Client: The target is nitrogen regulatory protein P-II: MKKLEIIIKPEKLEDLKALLDSEEVNGLNIVNSMGYGNQKGIIKNYRGAEYAVNLLPKIKVETVVADEVAPKLIDKIVEQINTGHIGDGKIFMYEVEDAIRIRTGEHGVDAL

The starting binder is: GIYVEVDKFSEEEIVIAFIKGAYEFYKENGKLDKNYFYLFSPKLKKEAIEFLVEEFGLDYDEVLKAIEQ

The two are predicted to dock like this:
């Protein structure tokens, strides 16, 4: 099994979700993430404080899929999410030894 | 580029980065993108609306429509 960590611009989230849904990938974990940016700005009045903002908002989507699904899914994500610009994101792929569904004790792809 | 996990930043730093990112998108595209607020609680969405209107001068009804839908 493979874990995919997909880091994208926020405006690509709906496109990514639609792609994953069409590929029947339903077990998603979605979290805020941030990239290191080159531009700095000061925001003076959020909750009574000043902030120097040099971080770029990103969204990280995590899912686990079967070994045979991962390469094809990656190709589709790269094709459909890519704008050709810096900051389009990254995909990290990890080996997953096992998955266990707590409710049933099922192992491997049957637990997904 | 270096990616840093969200759990290493304060709520305030995260919120500010996403609000600023949404405004930069607005300047380039003429509209807000709701996905910048996807993970915001209802309370944080209301704070973001107020901030975009008060500090960036955006129209309240346009911001409300974009963030609440």
């Amino acid at each position: 099994m493979k874990k995919l960590e997909i880091i994208i611009k926020p405006e690509k989230l709906e496109d990514l979700k639609a792609l994953l849904d069409s590929e029947e990938v339903n077990g998603l974990n979605i979290v805020n993430s941030m990239g290191y940016g080159n531009q700095k700005g000061i925001i003076k009045n959020y909750r009574g404080a000043e902030y120097a903002v040099n971080l770029l908002p990103k969204i990280k989507v995590e899912t686990v899929v079967a070994d045979e699904v991962a390469p094809k899914l990656i190709d589709k994500i790269v094709e459909q999410i890519n704008t050709g610009h810096i900051g389009d994101g990254k995909i990290f792929m990890y080996e997953v030894e096992d998955a266990i569904r707590i409710r049933t004790g099922e192992h491997g792809v049957d637990a997904l | 580029g270096i990616y840093v996990e969200v759990d290493k930043f304060s709520e305030e730093e995260i919120v500010i980065a996403f609000i600023k990112g949404a405004y930069e998108f607005y300047k380039e595209n003429g509209k807000l993108d709701k996905n910048y607020f996807y993970l915001f609680s209802p309370k944080l969405k209301k704070e973001a609306i107020e901030f975009l209107v008060e500090e960036f001068g955006l129209d309240y009804d346009e911001v409300l429509k974009a963030i609440e839908q």

Consultant: Every structure and binding outcome here is inferred by computation, not measured.

Client: What happens with p.Val4Pro and p.Gly21Ala in the binder?

Consultant: Val4, in a loop, forms a backbone hydrogen bond with target Met34, and Gly21, in helix 1, grazes target Pro57. The mutant is predicted to bind worse, so the starting design remains the parent. It has no reliable modelled placement on the target, and neither mutation can be singled out.

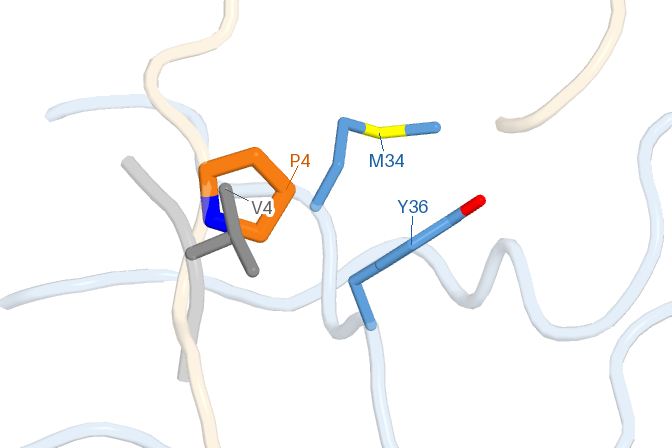
The site of p.Val4Pro, with the old side chain gray, the new one orange, and target Met34 and Tyr36 blue. The close-ups each come from a single predicted structure, whose polar contacts are dashed; the description keeps to bonds found in a majority of the models.

Client: And p.Val4Pro with p.Ala48Ile, p.Glu50Lys and p.Asp61Glu?

Consultant: Val4 bonds to target Met34, while the others, in helices 2 and 3, have no lasting target contact. This design is predicted to bind better and becomes the parent. Pro4 keeps the backbone bond, and the other new residues stay off the target. Binder Lys20 gains contact with target Gln39, though binder Ile2 loses its bond to target Tyr36. Proline may stiffen the loop, or the helices may be steadier, but the contacts don't settle it.

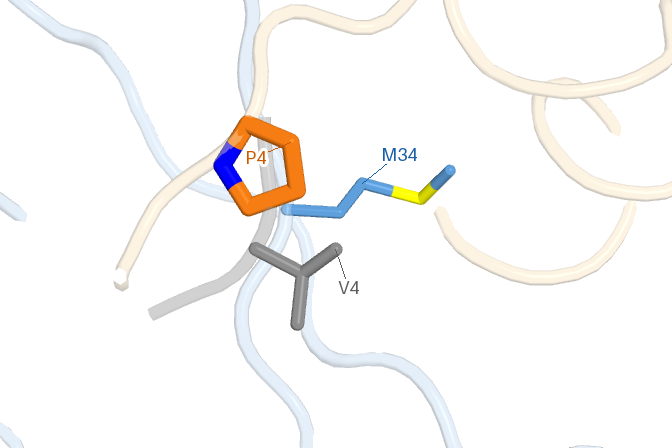
The p.Val4Pro mutation beside target Met34.

Client: What about p.Glu5Pro with p.Phe40Leu?

Consultant: Both are loop positions: Glu5 rests against target Val31, and Phe40 has no regular partner on the target. The pair is predicted to bind more tightly and is carried forward. Pro5 brushes target Val31, Asn32 and Ser33, and Leu40 just reaches that same Asn32, to which binder Tyr38 gains a backbone hydrogen bond. With such light contacts from the new side chains, the benefit may come from loop shape.

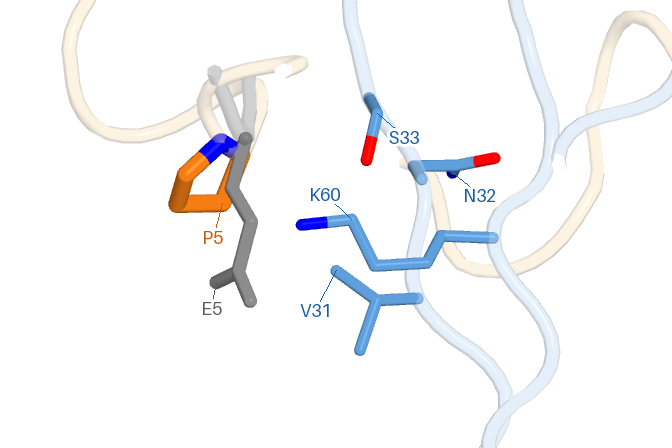
The p.Glu5Pro mutation with target Val31, Asn32, Ser33 and Lys60.

Client: How do p.Glu24Ser and p.Phe56Asp fare?

Consultant: Glu24, in helix 1, skims target Gln39, and Phe56, in helix 2, lies against target Ile43. Predicted binding is about the same, so the parent stays. Ser24 is out of contact, and Asp56 grazes target Lys44. Binder Ile16 and Phe51 also leave target Ile43, but a new hydrogen bond from binder Lys20 to the backbone of target Val53 may compensate.

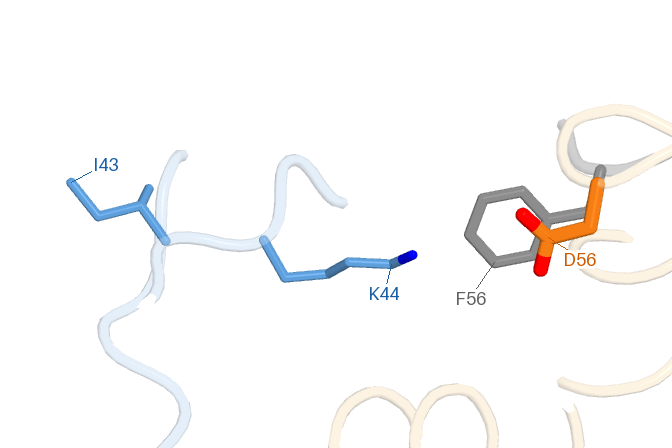
The p.Phe56Asp mutation near target Ile43 and Lys44.

Client: The next step combines p.Pro4Ser, p.Phe9Lys, p.Glu24His and p.Lys34Asn.

Consultant: Pro4 bonds to the backbone of target Met34, and the loop residue Phe9 covers target Met34 and Leu55. Glu24 skims target Gln39, and Lys34 meets target Glu14. The combination is predicted to bind far worse and is dropped. No dependable bound arrangement emerges. Putting lysine's charge on a hydrophobic patch is a plausible cause, though any of the mutations could contribute.

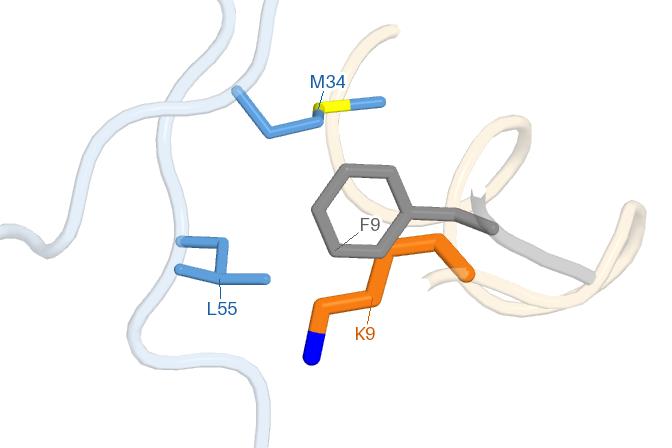
The p.Phe9Lys mutation with target Met34 and Leu55.

Client: What do p.Lys8Gln and p.Lys46Arg do?

Consultant: Neither Lys8, in a loop, nor Lys46, in helix 2, engages the target consistently. The mutant is predicted to bind about as well as the parent, which is retained. The replacements don't engage it either, which probably explains the tolerance, although binder Pro5 settles closer to target Val31.

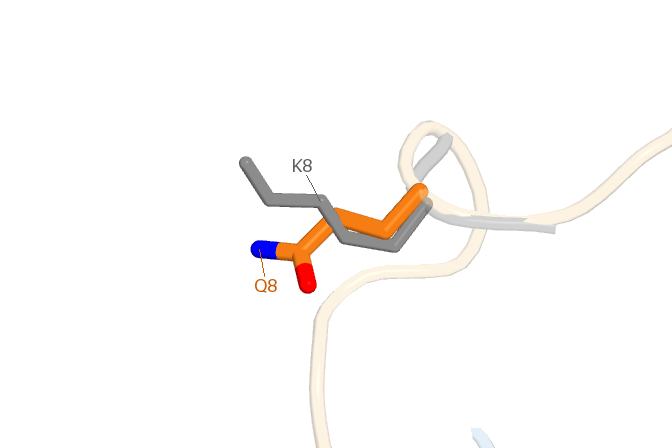
The p.Lys8Gln mutation, with no target residue near enough to draw.

Client: And p.Lys8Gln paired with p.Glu24Asp?

Consultant: Lys8 is off the interface, and Glu24 only just reaches target Gln39. Predicted binding is essentially unchanged, and the parent stands. Neither new residue holds a target contact. Binder Tyr3 gains a backbone hydrogen bond to target Ser33, without evident benefit. The light touch on target Gln39 appears dispensable.

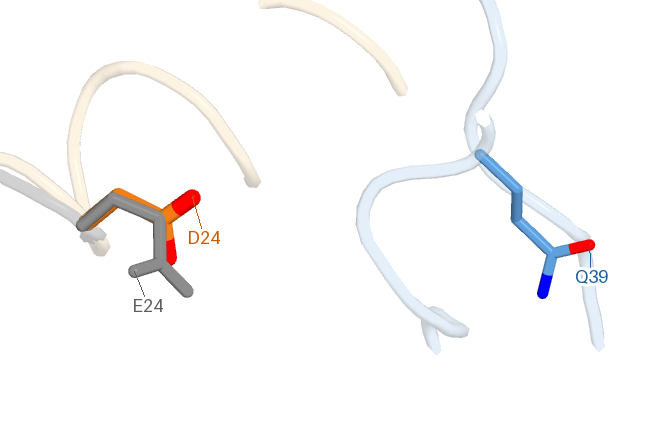
The p.Glu24Asp mutation near target Gln39.

Client: What comes of p.Glu24Tyr and p.Glu47Tyr?

Consultant: Glu24 skims target Gln39, while Glu47, in helix 2, hydrogen-bonds to target Tyr46 and forms a salt bridge with target Arg47. This version is predicted to bind more weakly and is set aside. Tyr24 lies against target Gln39, but Tyr47 merely brushes the arginine. Losing the carboxylate, which both pairs with a positive charge and accepts hydrogen bonds, probably outweighs the added packing.

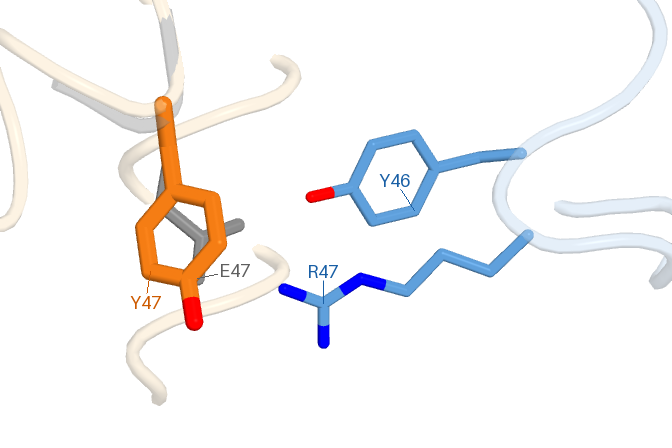
The p.Glu47Tyr mutation with target Tyr46 and Arg47.

Client: How about p.Pro5Val and p.Glu11Asp?

Consultant: Pro5 lightly touches target Val31, Asn32 and Ser33, and Glu11, in helix 1, grazes target Arg47. The pair is predicted to bind worse and isn't kept. Both replacements lose those contacts, and binder Tyr3 comes away from target Ile7, Gly35 and Lys58. Proline's restricted backbone may help position that nearby tyrosine.

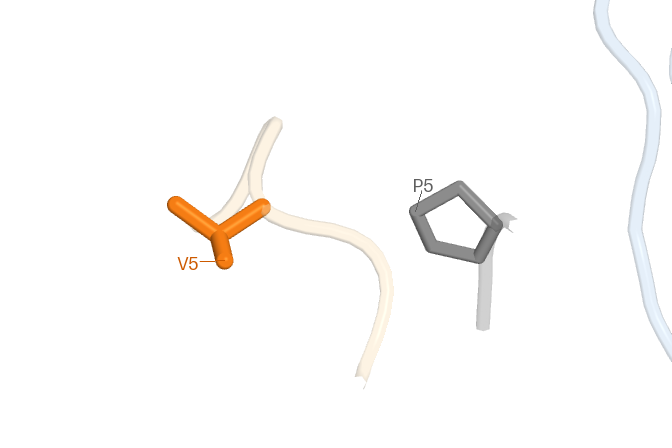
The p.Pro5Val mutation, with the old binder laid onto the new pose and no target residue close enough to draw.

Client: What follows from p.Gly21Met and p.Glu47Val?

Consultant: Gly21 grazes target Pro57, and Glu47 bonds to target Tyr46 and Arg47. The result is predicted to bind far more weakly, so the parent stays. Met21 reaches target Leu56 and Pro57, but Val47 only skims target Tyr46. As in the other step that replaces Glu47, the lost polar interactions are the likely cost, though methionine's effect isn't isolated.

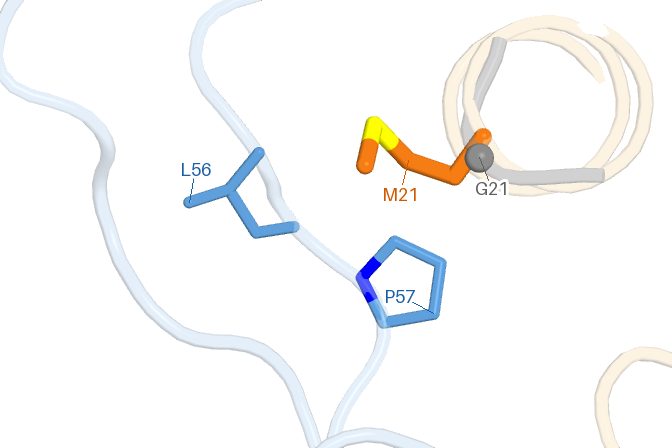
The p.Gly21Met mutation beside target Leu56 and Pro57.

Client: And p.Gly21Phe with p.Ile67Ala?

Consultant: Gly21 offers only its slight contact with target Pro57, and Ile67, in helix 3, has no lasting one. This design is predicted to bind better and becomes the parent. Phe21 rests on target Leu56 and Pro57, and binder Ala17 also gains that proline, while Ala67 stays off the target. The ring probably covers hydrophobic surface that glycine leaves bare, although the two mutations aren't tested separately.

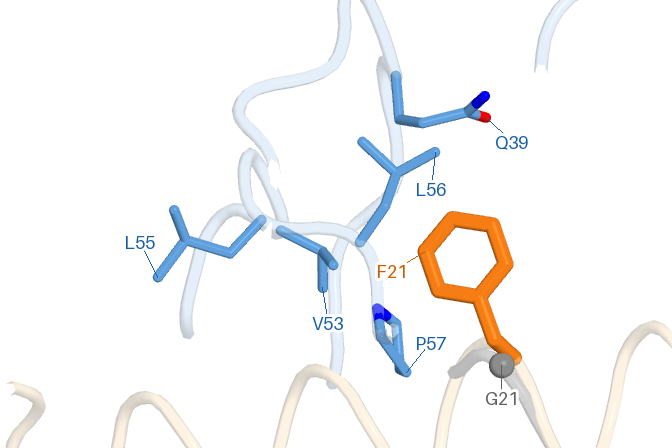
The p.Gly21Phe mutation among target Gln39, Val53, Leu55, Leu56 and Pro57.

Client: What is the effect of p.Phe25Tyr and p.Asn35Met?

Consultant: Phe25, in helix 1, lies against target Glu11. Asn35, in a loop, touches target Pro10 and Leu13 and hydrogen-bonds to target Glu14. The mutant is predicted to bind much worse and is discarded. Tyr25 keeps its contact, and Met35 meets target Leu13 and Glu14 without the hydrogen bond. Binder Glu12 also loses its salt bridge to target Arg47. These polar losses may explain the drop, but tyrosine's added hydroxyl could matter too.

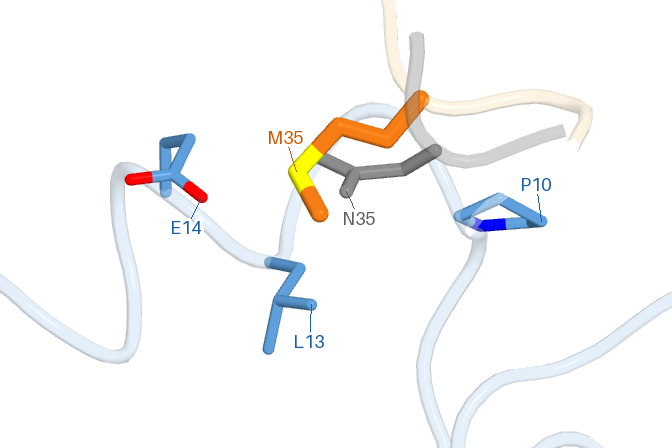
The p.Asn35Met mutation with target Pro10, Leu13 and Glu14.

Client: Next come p.Phe18Arg and p.Lys20Ile.

Consultant: Both sit in helix 1, Phe18 against target Asn32, Met34 and Pro57, and Lys20 along target Ile43 and Val53. The pair is predicted to bind far more weakly and is dropped. Arg18 hydrogen-bonds to target Asn32 and keeps Pro57 but loses Met34, while Ile20 meets target Ile42 and Val53. Binder Tyr3 also loses its bond to target Lys90. A charged group may be a poor substitute for a ring on this largely nonpolar patch.

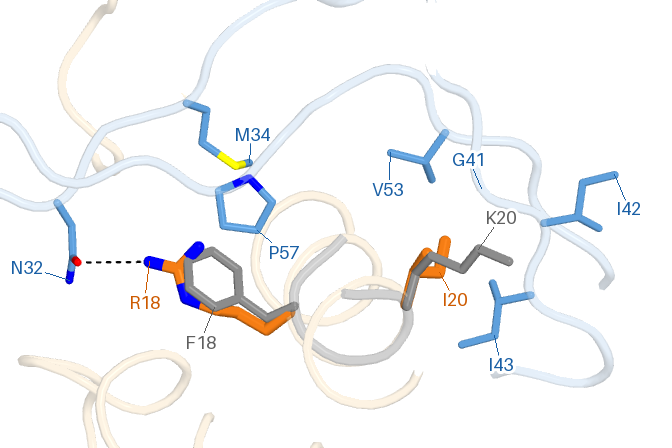
The p.Phe18Arg and p.Lys20Ile mutations, with target residues including Asn32, Met34, Ile42, Ile43, Val53 and Pro57.

Client: What about p.Val15Leu with p.Glu55Lys?

Consultant: Val15, in helix 1, sits against target Tyr46, and Glu55, in helix 2, hydrogen-bonds to target Asn45. This design is predicted to bind far worse, leaving the parent in place. Its position on the target is too uncertain to read contacts from. Leucine might crowd the tyrosine, or the charge reversal might be unfavorable near target Lys44 and Arg47.

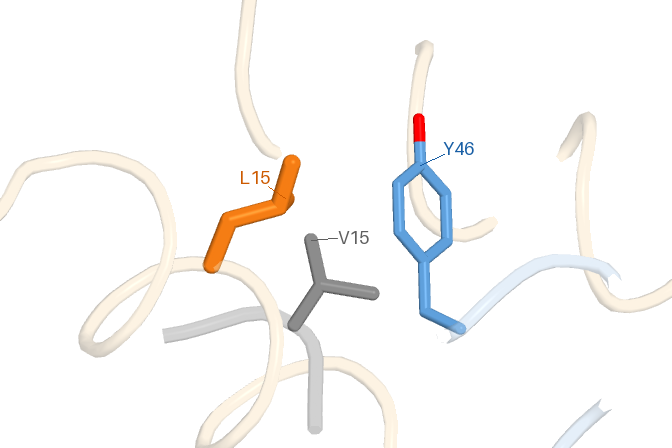
The p.Val15Leu mutation beside target Tyr46.

Client: How do p.Pro4Tyr and p.Asn35Trp turn out?

Consultant: Pro4 bonds to the backbone of target Met34, and Asn35 engages target Pro10, Leu13 and Glu14. The mutant is predicted to bind much more weakly and isn't kept. Both replacements preserve those contacts, and Tyr4 adds target Tyr36. However, binder Tyr3 loses its hydrogen bonds to target Lys60 and Lys90. The bulkier residues may fit locally while displacing other parts of the interface.

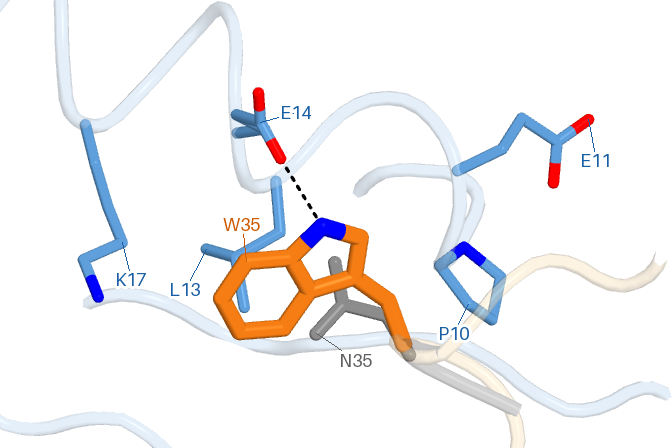
The p.Asn35Trp mutation with target Pro10, Glu11, Leu13, Glu14 and Lys17.

Client: And p.Tyr3Gln with p.Phe56Tyr?

Consultant: The loop residue Tyr3 nestles among target Ile7, Gly35, Lys58 and Phe92, with a backbone hydrogen bond to target Lys60 and a hydrogen bond to target Lys90. Phe56 rests on target Ile43. The pair is predicted to bind far worse, so the parent stays. Gln3 only brushes target Ser33 and Met34, and Tyr56 only grazes target Ile43. Binder Pro4 and Val6 lose their backbone bonds to the target, suggesting that Tyr3 anchors this whole stretch.

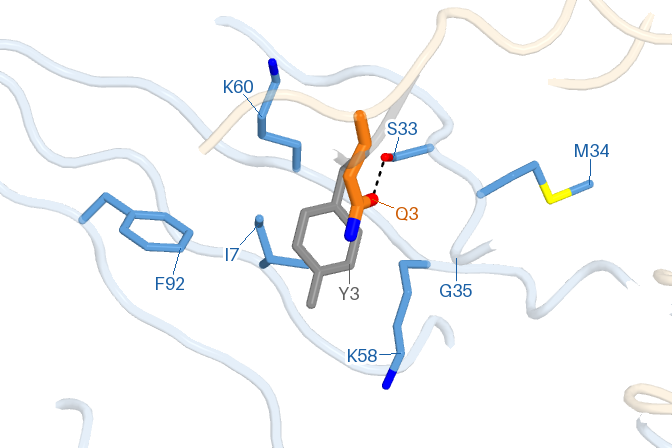
The p.Tyr3Gln mutation among target Ile7, Ser33, Met34, Gly35, Lys58, Lys60 and Phe92.

Client: What happens with p.Tyr3Val and p.Ile19Leu?

Consultant: Tyr3 holds the contacts just described, and Ile19, in helix 1, skims target Ile43. This version is also predicted to bind far worse and is discarded. Leu19 keeps the light touch, but Val3 has no stable target contact, and the same neighboring backbone bonds disappear. A small hydrophobic side chain seems no more able than glutamine to replace the tyrosine.

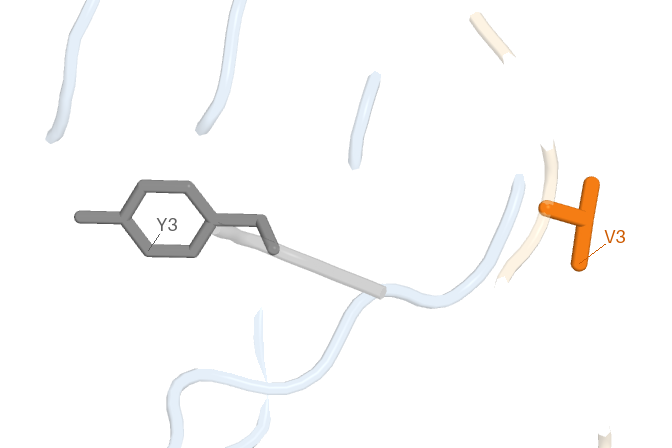
The p.Tyr3Val mutation, with the old binder laid onto the new pose and no target residue within drawing range.

Client: What do p.Val6Ser and p.Phe21Pro do?

Consultant: Val6, in a loop, touches target Asn32 and Ser33 and bonds to the former's backbone. Phe21 covers target Leu56 and Pro57. The mutant is predicted to bind much more weakly and is dropped. Ser6 loses its hold, Pro21 keeps only target Pro57, and binder Tyr3 slips from target Ile7 and Gly35. Serine may loosen the loop, while proline probably distorts helix 1.

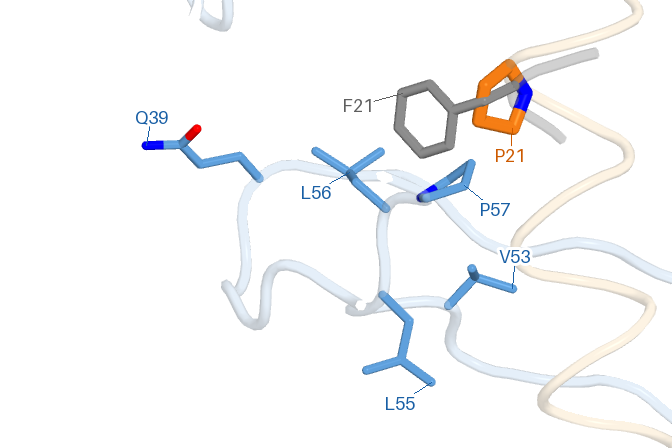
The p.Phe21Pro mutation with target Gln39, Val53, Leu55, Leu56 and Pro57.

Client: And p.Phe18Trp with p.Phe25Leu?

Consultant: Phe18 lies against target Asn32, Met34 and Pro57, and Phe25 against target Glu11. The pair is predicted to bind far worse, and the parent is retained. No trustworthy bound structure is available to explain it. Tryptophan may be too large for the site, but the loss of the ring at binder position 25 could also contribute.

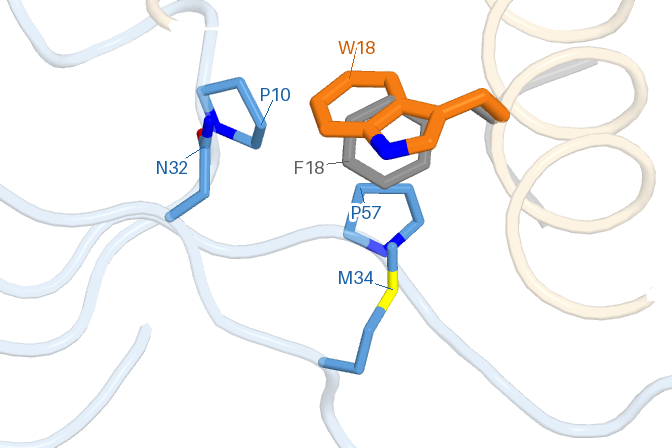
The p.Phe18Trp mutation near target Pro10, Asn32, Met34 and Pro57.

Client: Which design is best overall?

Consultant: The current parent, carrying p.Val4Pro, p.Glu5Pro, p.Gly21Phe, p.Phe40Leu, p.Ala48Ile, p.Glu50Lys, p.Asp61Glu and p.Ile67Ala. It is predicted to bind far better than the start, with a confidently modelled interface.

Its sequence is: GIYPPVDKFSEEEIVIAFIKFAYEFYKENGKLDKNYFYLLSPKLKKEIIKFLVEEFGLDYEEVLKAAEQ

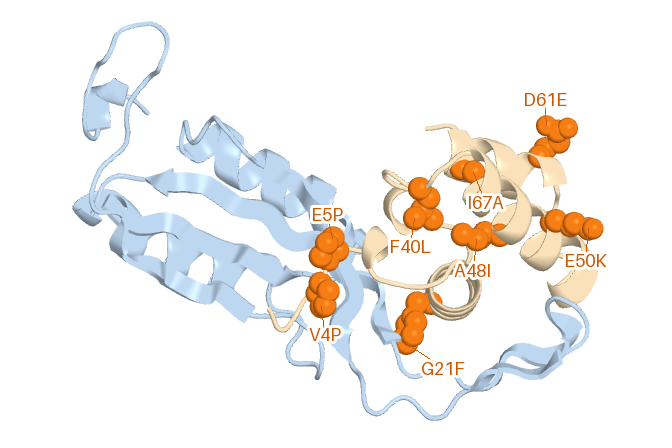
The whole final complex, with the target pale blue, the binder pale orange, and side chains that differ from the start as orange spheres.

Client: So what does this target want from a binder?

Consultant: The predictions favor a well-anchored N-terminal loop: tyrosine at binder position 3, prolines at 4 and 5, and valine at 6, with backbone bonds to target Asn32 and Met34. They favor phenylalanines at binder positions 9, 18 and 21, over the hydrophobic surface of target Met34, Leu55, Leu56 and Pro57. Nonpolar binder Val15, Ile16 and Phe51 cover the patch around target Ile43 and Tyr46.

Polar partners complete the modelled interface. Binder Glu12 and Glu47 pair with target Arg47, binder Glu55 bonds to target Asn45, and binder Lys34, Asn35 and Tyr36 engage the target helix bearing Glu11 and Glu14. Binder positions 8, 24 and 46 appear tolerant.

Because the mutations come in groups, the lessons for single positions are inferences. Still, the predictions disfavor designs that replace binder Tyr3 or Glu47, put positive charge at 9, 18 or 55, enlarge 15, 18 or 35, or place proline at 21 within the helix.